# Substitutions in a nanobody against a DUF2384 protein

## The starting design

The starting design is a 118-residue nanobody that sits against a mostly helical surface of a DUF2384 domain-containing protein from Hyphomicrobiales. However reasonable they look, all structures and outcomes here are computed rather than measured.

Target sequence: MKTLLNRLSIATGIGDNAPDEPGARVGYRLARMSKAARQRAEALRRIAIEDLGSSERADRWLSERVPFLGHRRPIDMMHTRKGTAAVEHTLFNMRHGIYS

Starting nanobody, numbered sequentially along the chain: QVQLQESGGGLVQAGGSLRLSCAGSGRISDFSIVAWFRQAPGKEREFVSSIALEVGVTVYRDSVKGRFTIARDNAANAVYLQMNSLKPEDTAVYYCAALDRATRPLYWGQGTQVTVSS

The interface centers on the target's helical stretch from Arg81 to His96. In the nanobody's CDR1 loop, Ser32 hydrogen-bonds to target Glu88, while Ile33 and Ala35 meet target Phe92. In CDR2, Ser50, Ala52 and Val59 gather around target His89, and Glu54 forms a salt bridge with target Arg81. Arg104 of CDR3 pairs with target Glu50 and Asp51, and the framework adds contacts through Phe37 and Phe47.

Each mutant is made from and compared with the best design so far, called the reference.

## V59Q

V59Q ranks lower than the starting design. In CDR2, Val59 rests against target His89 and Asn93. Glutamine keeps these partners and reaches target Phe68 and Ile98, but binder Phe47, Arg104 and Leu106 all give up some packing. Those losses may outweigh the added reach, and valine stays.

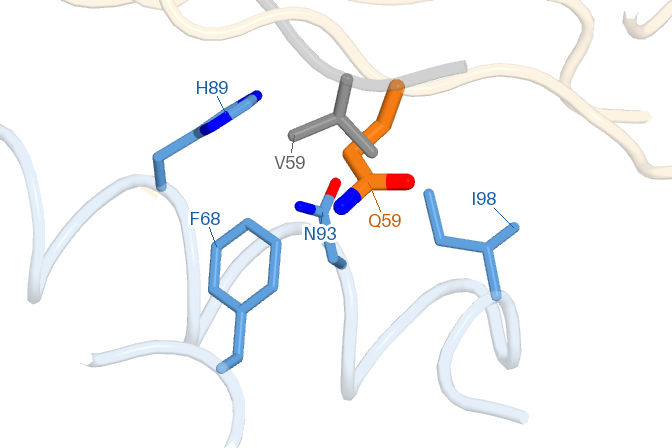
V59Q, with the old side chain in gray, the new one in orange, and target Phe68, His89, Asn93 and Ile98 in blue. Only one of the repeated predictions is pictured each time, with dashes for its possible hydrogen bonds; the text counts only contacts that most of the models share.

## E54W

E54W is predicted to destabilize the complex. The CDR2 glutamate pairs with target Arg81, whereas tryptophan only grazes target Lys82. Losing a complementary charge, with little packing in return, probably accounts for the drop. The reference is unchanged.

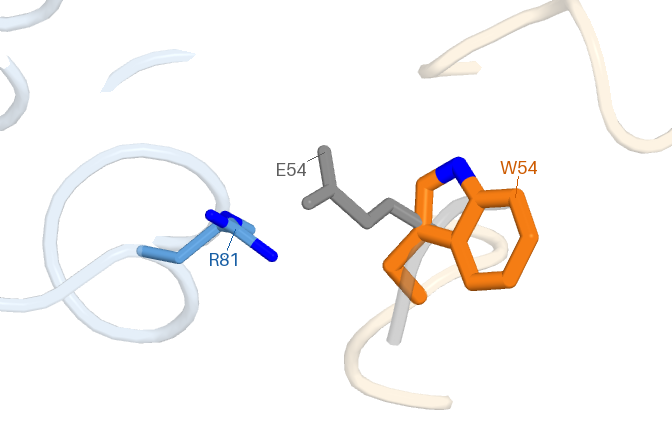
E54W beside target Arg81.

## I51Q

The I51Q mutant scores about level with the reference and is not kept. Isoleucine and glutamine alike make only marginal contact with target His89, so this CDR2 side chain seems to contribute little to the interface.

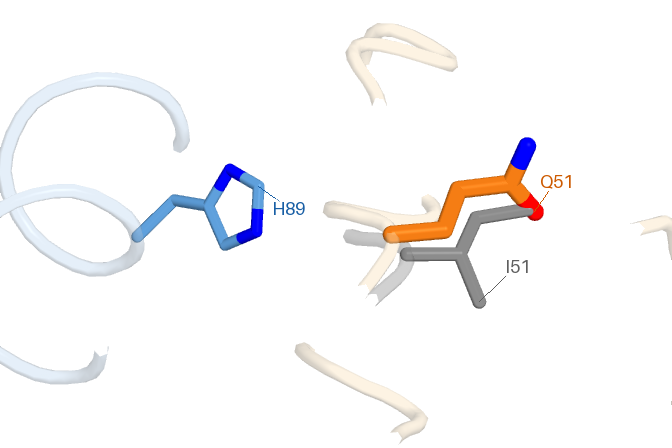
I51Q with target His89.

## I33H

With I33H, the nanobody is far less likely to bind, by the model. Ile33 of CDR1 nestles among target Glu88, His89 and Phe92, but the histidine mutant cannot be placed reliably and is discarded. A rigid, polar ring may fit poorly where a branched hydrocarbon meets the target's own rings.

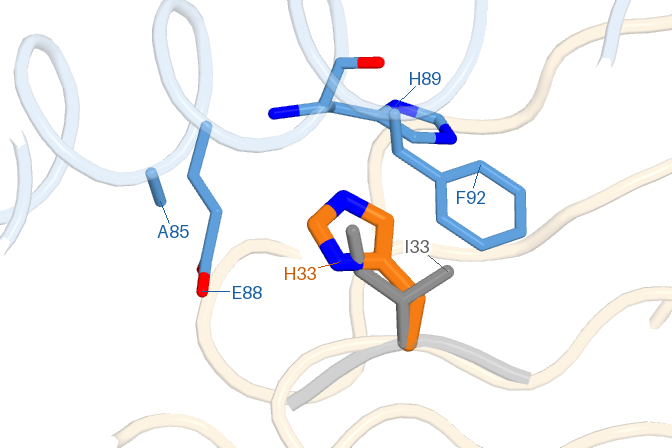
I33H laid onto the reference pose, with target Ala85, Glu88, His89 and Phe92.

## S32L and V59K

Together, S32L and V59K score far below the reference. Before the change, binder Ser32 hydrogen-bonds to target Glu88 and binder Val59 touches target His89 and Asn93; afterward, the pose is too uncertain to read. Leucine removes a hydroxyl and lysine adds a charge, so either could be responsible. Neither is retained.

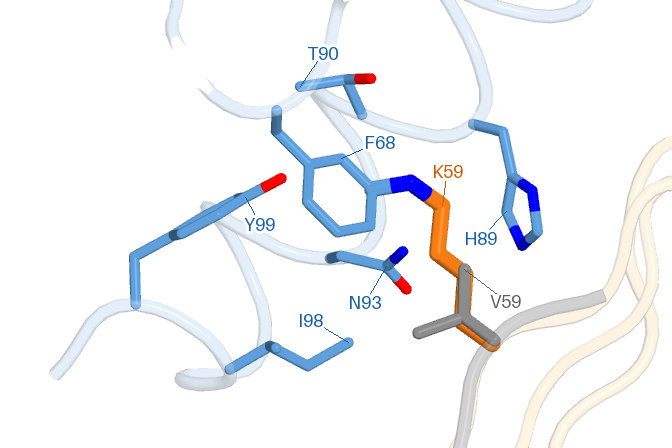
V59K with target Phe68, His89, Thr90, Asn93, Ile98 and Tyr99.

## L99V

L99V ranks higher and becomes the reference. Leucine at this CDR3 position only brushes target Glu88 and Arg95, whereas valine sits against target Phe92. The shorter, beta-branched side chain appears to suit that aromatic surface. Elsewhere, binder Glu54 gains contact with target Ala85, although binder Arg101 comes near the similarly charged target Arg81.

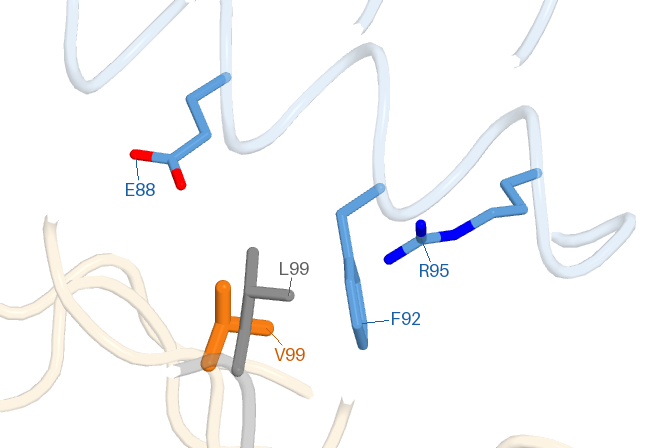
L99V among target Glu88, Phe92 and Arg95.

## V55I and T58Q

Combining V55I with T58Q is predicted to stabilize the complex, and both CDR2 substitutions join L99V in the reference. Val55 touches target Lys82, and the larger isoleucine also covers target Ala85 and Ala86. Binder residue 58 scarcely reaches target His89 in either form. The added nonpolar contact is a plausible explanation, but the two effects cannot be separated.

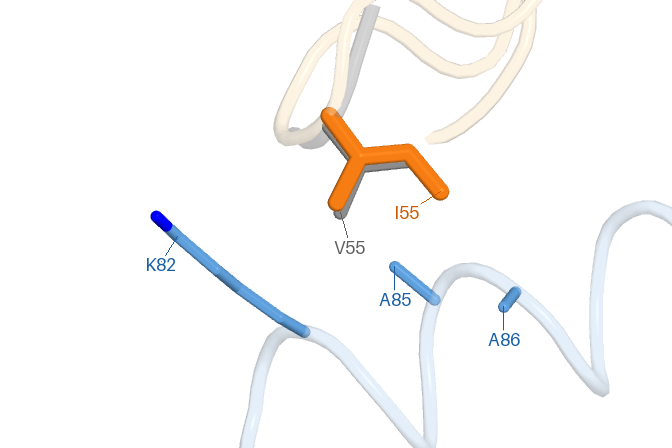
V55I alongside target Lys82, Ala85 and Ala86.

## S50H

The S50H mutant ranks far lower. In the reference, Ser50 of CDR2 hydrogen-bonds to target His89 and Asn93 and lies against target Phe92. Histidine keeps the His89 bond and reaches target Ile98, but loses the bond to Asn93. The pose shifts, and binder Ile55 leaves target Lys82 and Ala86. The ring is probably too bulky for this site, and serine remains.

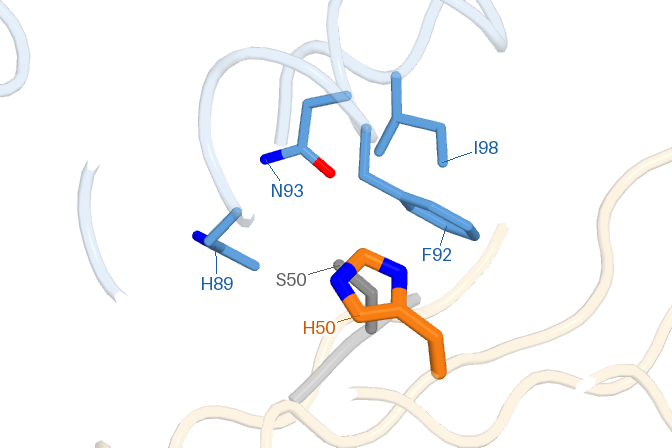
S50H with target His89, Phe92, Asn93 and Ile98.

## S32A and I55V

By the model, S32A with I55V makes binding much less likely. Alanine lacks the hydroxyl through which Ser32 bonds to target Glu88, and valine retains target Lys82 but loses Ala85 and Ala86. A polar interaction and nonpolar packing disappear together, so their shares of the cost are unknown. Both substitutions are dropped.

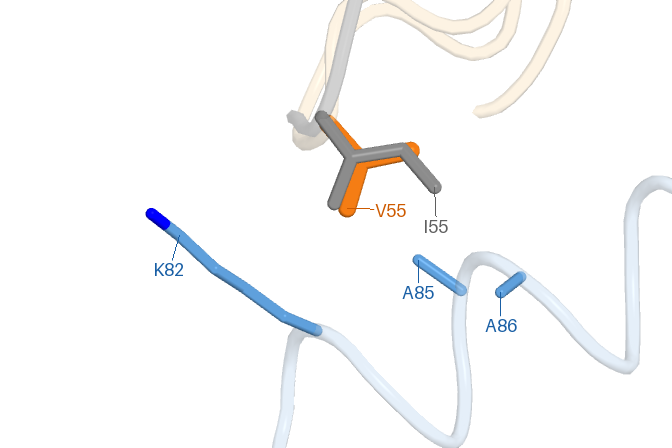
I55V beside target Lys82, Ala85 and Ala86.

## S32E

S32E is predicted to destabilize the complex severely. Glutamate still touches target Glu88, but it replaces serine's hydrogen bond with a close approach of negative charges. Repulsion probably compounds the loss of the bond, and the reference keeps serine.

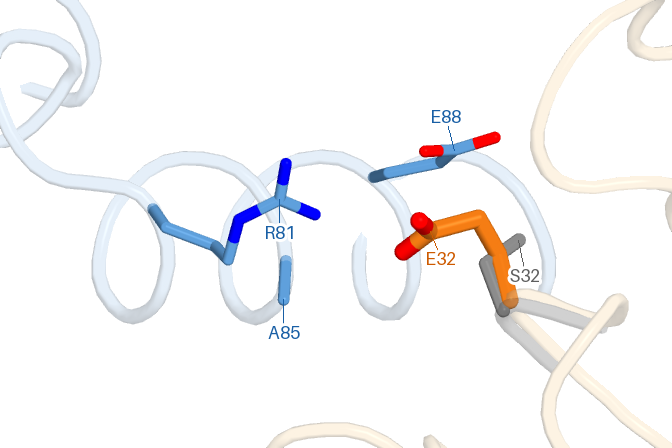
S32E with target Arg81, Ala85 and Glu88.

## S50K

S50K scores far below the reference and is rejected. Like serine, lysine hydrogen-bonds to target His89 and Asn93, and it adds a bond to the His89 backbone. However, binder Ile33 and Val59 lose their packing against that histidine, and binder Phe47 parts from target His96. As with S50H, a larger side chain seems to make its own contacts at its neighbors' expense.

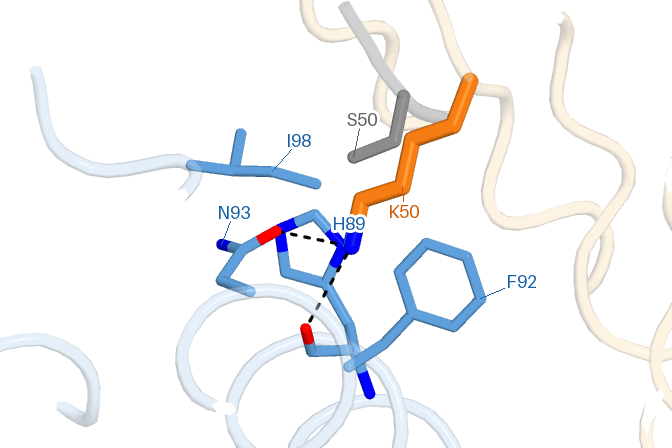
S50K among target His89, Phe92, Asn93 and Ile98.

## I33E

I33E ranks much lower and is set aside. Isoleucine's contacts with target Glu88, His89 and Phe92 give way to a complex with no dependable geometry. An acid near Glu88 would be unfavorable, but histidine also fares badly here, which suggests that the loss of nonpolar fit is the shared problem.

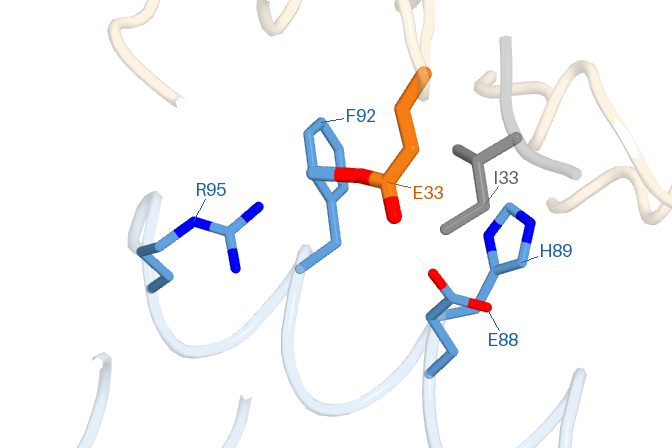
I33E with target Glu88, His89, Phe92 and Arg95.

## D100L

The D100L mutant is more likely to bind, by the model, and takes over as the reference. Asp100 in CDR3 has no consistent target partner, and leucine merely skims target Glu88. The clearer changes lie elsewhere: the backbone of binder Ala102 hydrogen-bonds to Glu88, binder Val57 meets target His89, and binder Arg104 settles against target Glu50, although binder Phe37 loses target Phe92. Removing a negative charge may let the loop lie closer to this acidic part of the target.

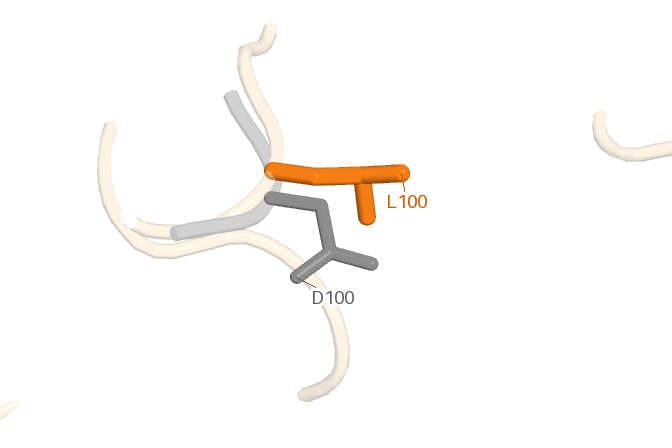
D100L, with no target residue near enough to be drawn.

## L106R

L106R scores below the reference. Leu106 in CDR3 leans on target Phe92, while arginine finds no lasting contact. Binder Phe37 regains Phe92, but binder Arg104 loses packing against target Ile47 and Glu50. A charged side chain appears to be a poorer neighbor for the phenyl ring, and leucine is kept.

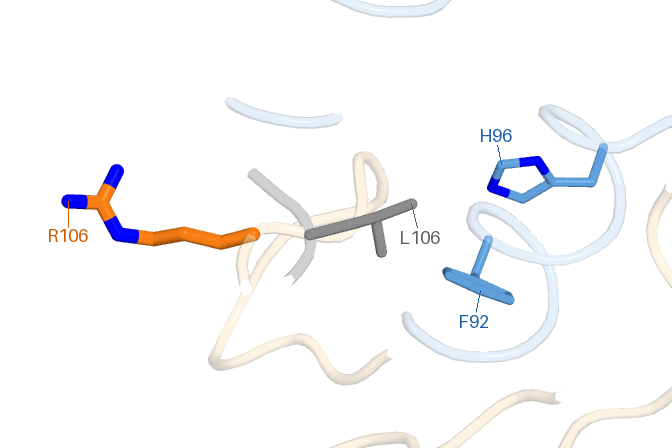
L106R near target Phe92 and His96.

## A52F and I55V

A52F with I55V is predicted to destabilize the complex greatly, and neither is adopted. Ala52 in CDR2 touches target His89, and phenylalanine extends to target Ala85 and Glu88 as well. Valine, however, reduces Ile55's packing to faint contact with target Lys82 and Ala85. Binder Ser50 also loses its bond to His89 and its contact with target Phe92. Crowding by the ring and shortening at position 55 could both contribute.

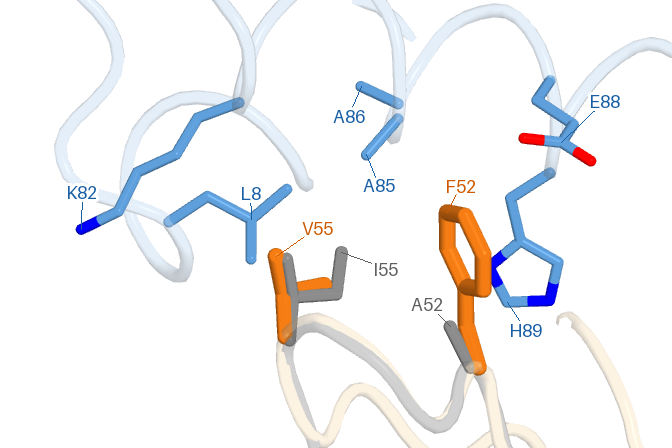
I55V and A52F, with the old binder laid onto the new pose, near target Lys82, Ala85, Ala86, Glu88 and His89.

## I55D and V99L

I55D with V99L leaves the ranking essentially unchanged, so the reference stands. Aspartate keeps isoleucine's contact with target Lys82 but loses Ala85 and Ala86, and leucine only grazes target Phe92, where valine sits closely. Meanwhile, binder Phe37 recovers Phe92, and binder Glu54 gains target Lys82 and Ala85. These gains, or an acid near a lysine, may compensate, but the contacts do not fully explain the tie.

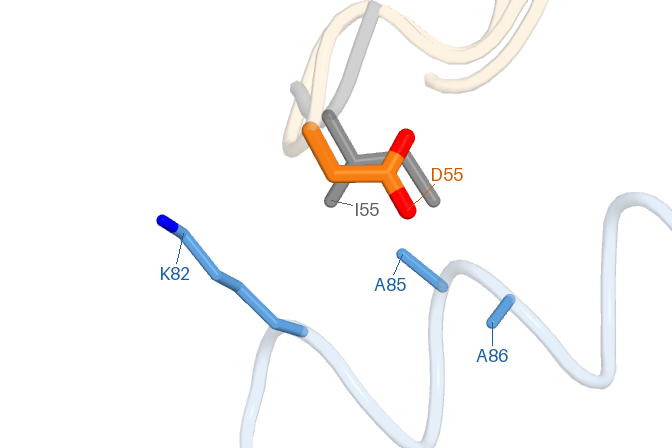
I55D beside target Lys82, Ala85 and Ala86.

## The final design

The best design overall carries V55I, T58Q, L99V and D100L. It ranks far higher than the start, and its interface is predicted with confidence.

Final sequence: QVQLQESGGGLVQAGGSLRLSCAGSGRISDFSIVAWFRQAPGKEREFVSSIALEIGVQVYRDSVKGRFTIARDNAANAVYLQMNSLKPEDTAVYYCAAVLRATRPLYWGQGTQVTVSS

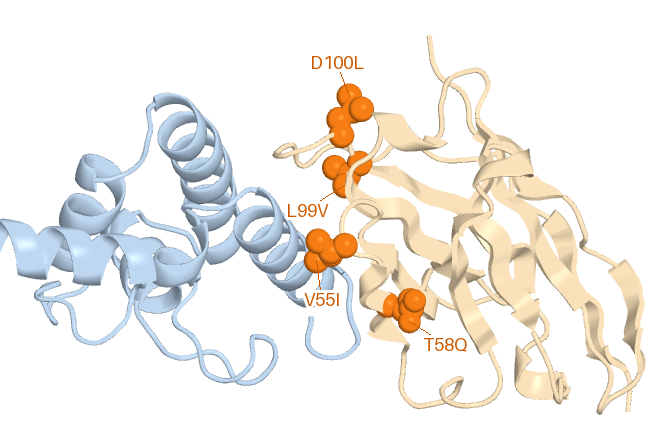
The whole final complex, with the target in pale blue, the binder in pale orange, and side chains that differ from the start as orange spheres.

## What this target wants from a binder

The predictions favor a close fit around target Glu88, His89 and Phe92. On the binder, this means a branched, nonpolar Ile33 and small hydrogen-bonding side chains at Ser32 and Ser50. Compact Ala52 and Val59 border His89, while nonpolar Ala35, Val99 and Leu106 meet Phe92. At the edges, charges are complementary: binder Glu54 faces target Arg81, and binder Arg104 faces target Glu50 and Asp51.

Leucine is favored over aspartate at binder position 100, apparently through its effect on other residues. Val99 and the pair of Ile55 and Gln58 also improve the ranking, though Asp55 with Leu99 does about as well, so positions 55 and 99 allow more than one solution.

The predictions argue against bulk at binder position 50, polar or charged replacements at 33, 59 and 106, an acid at 32, and giving up the salt bridge at 54. Extra contacts made by one side chain count for little when its neighbors lose theirs.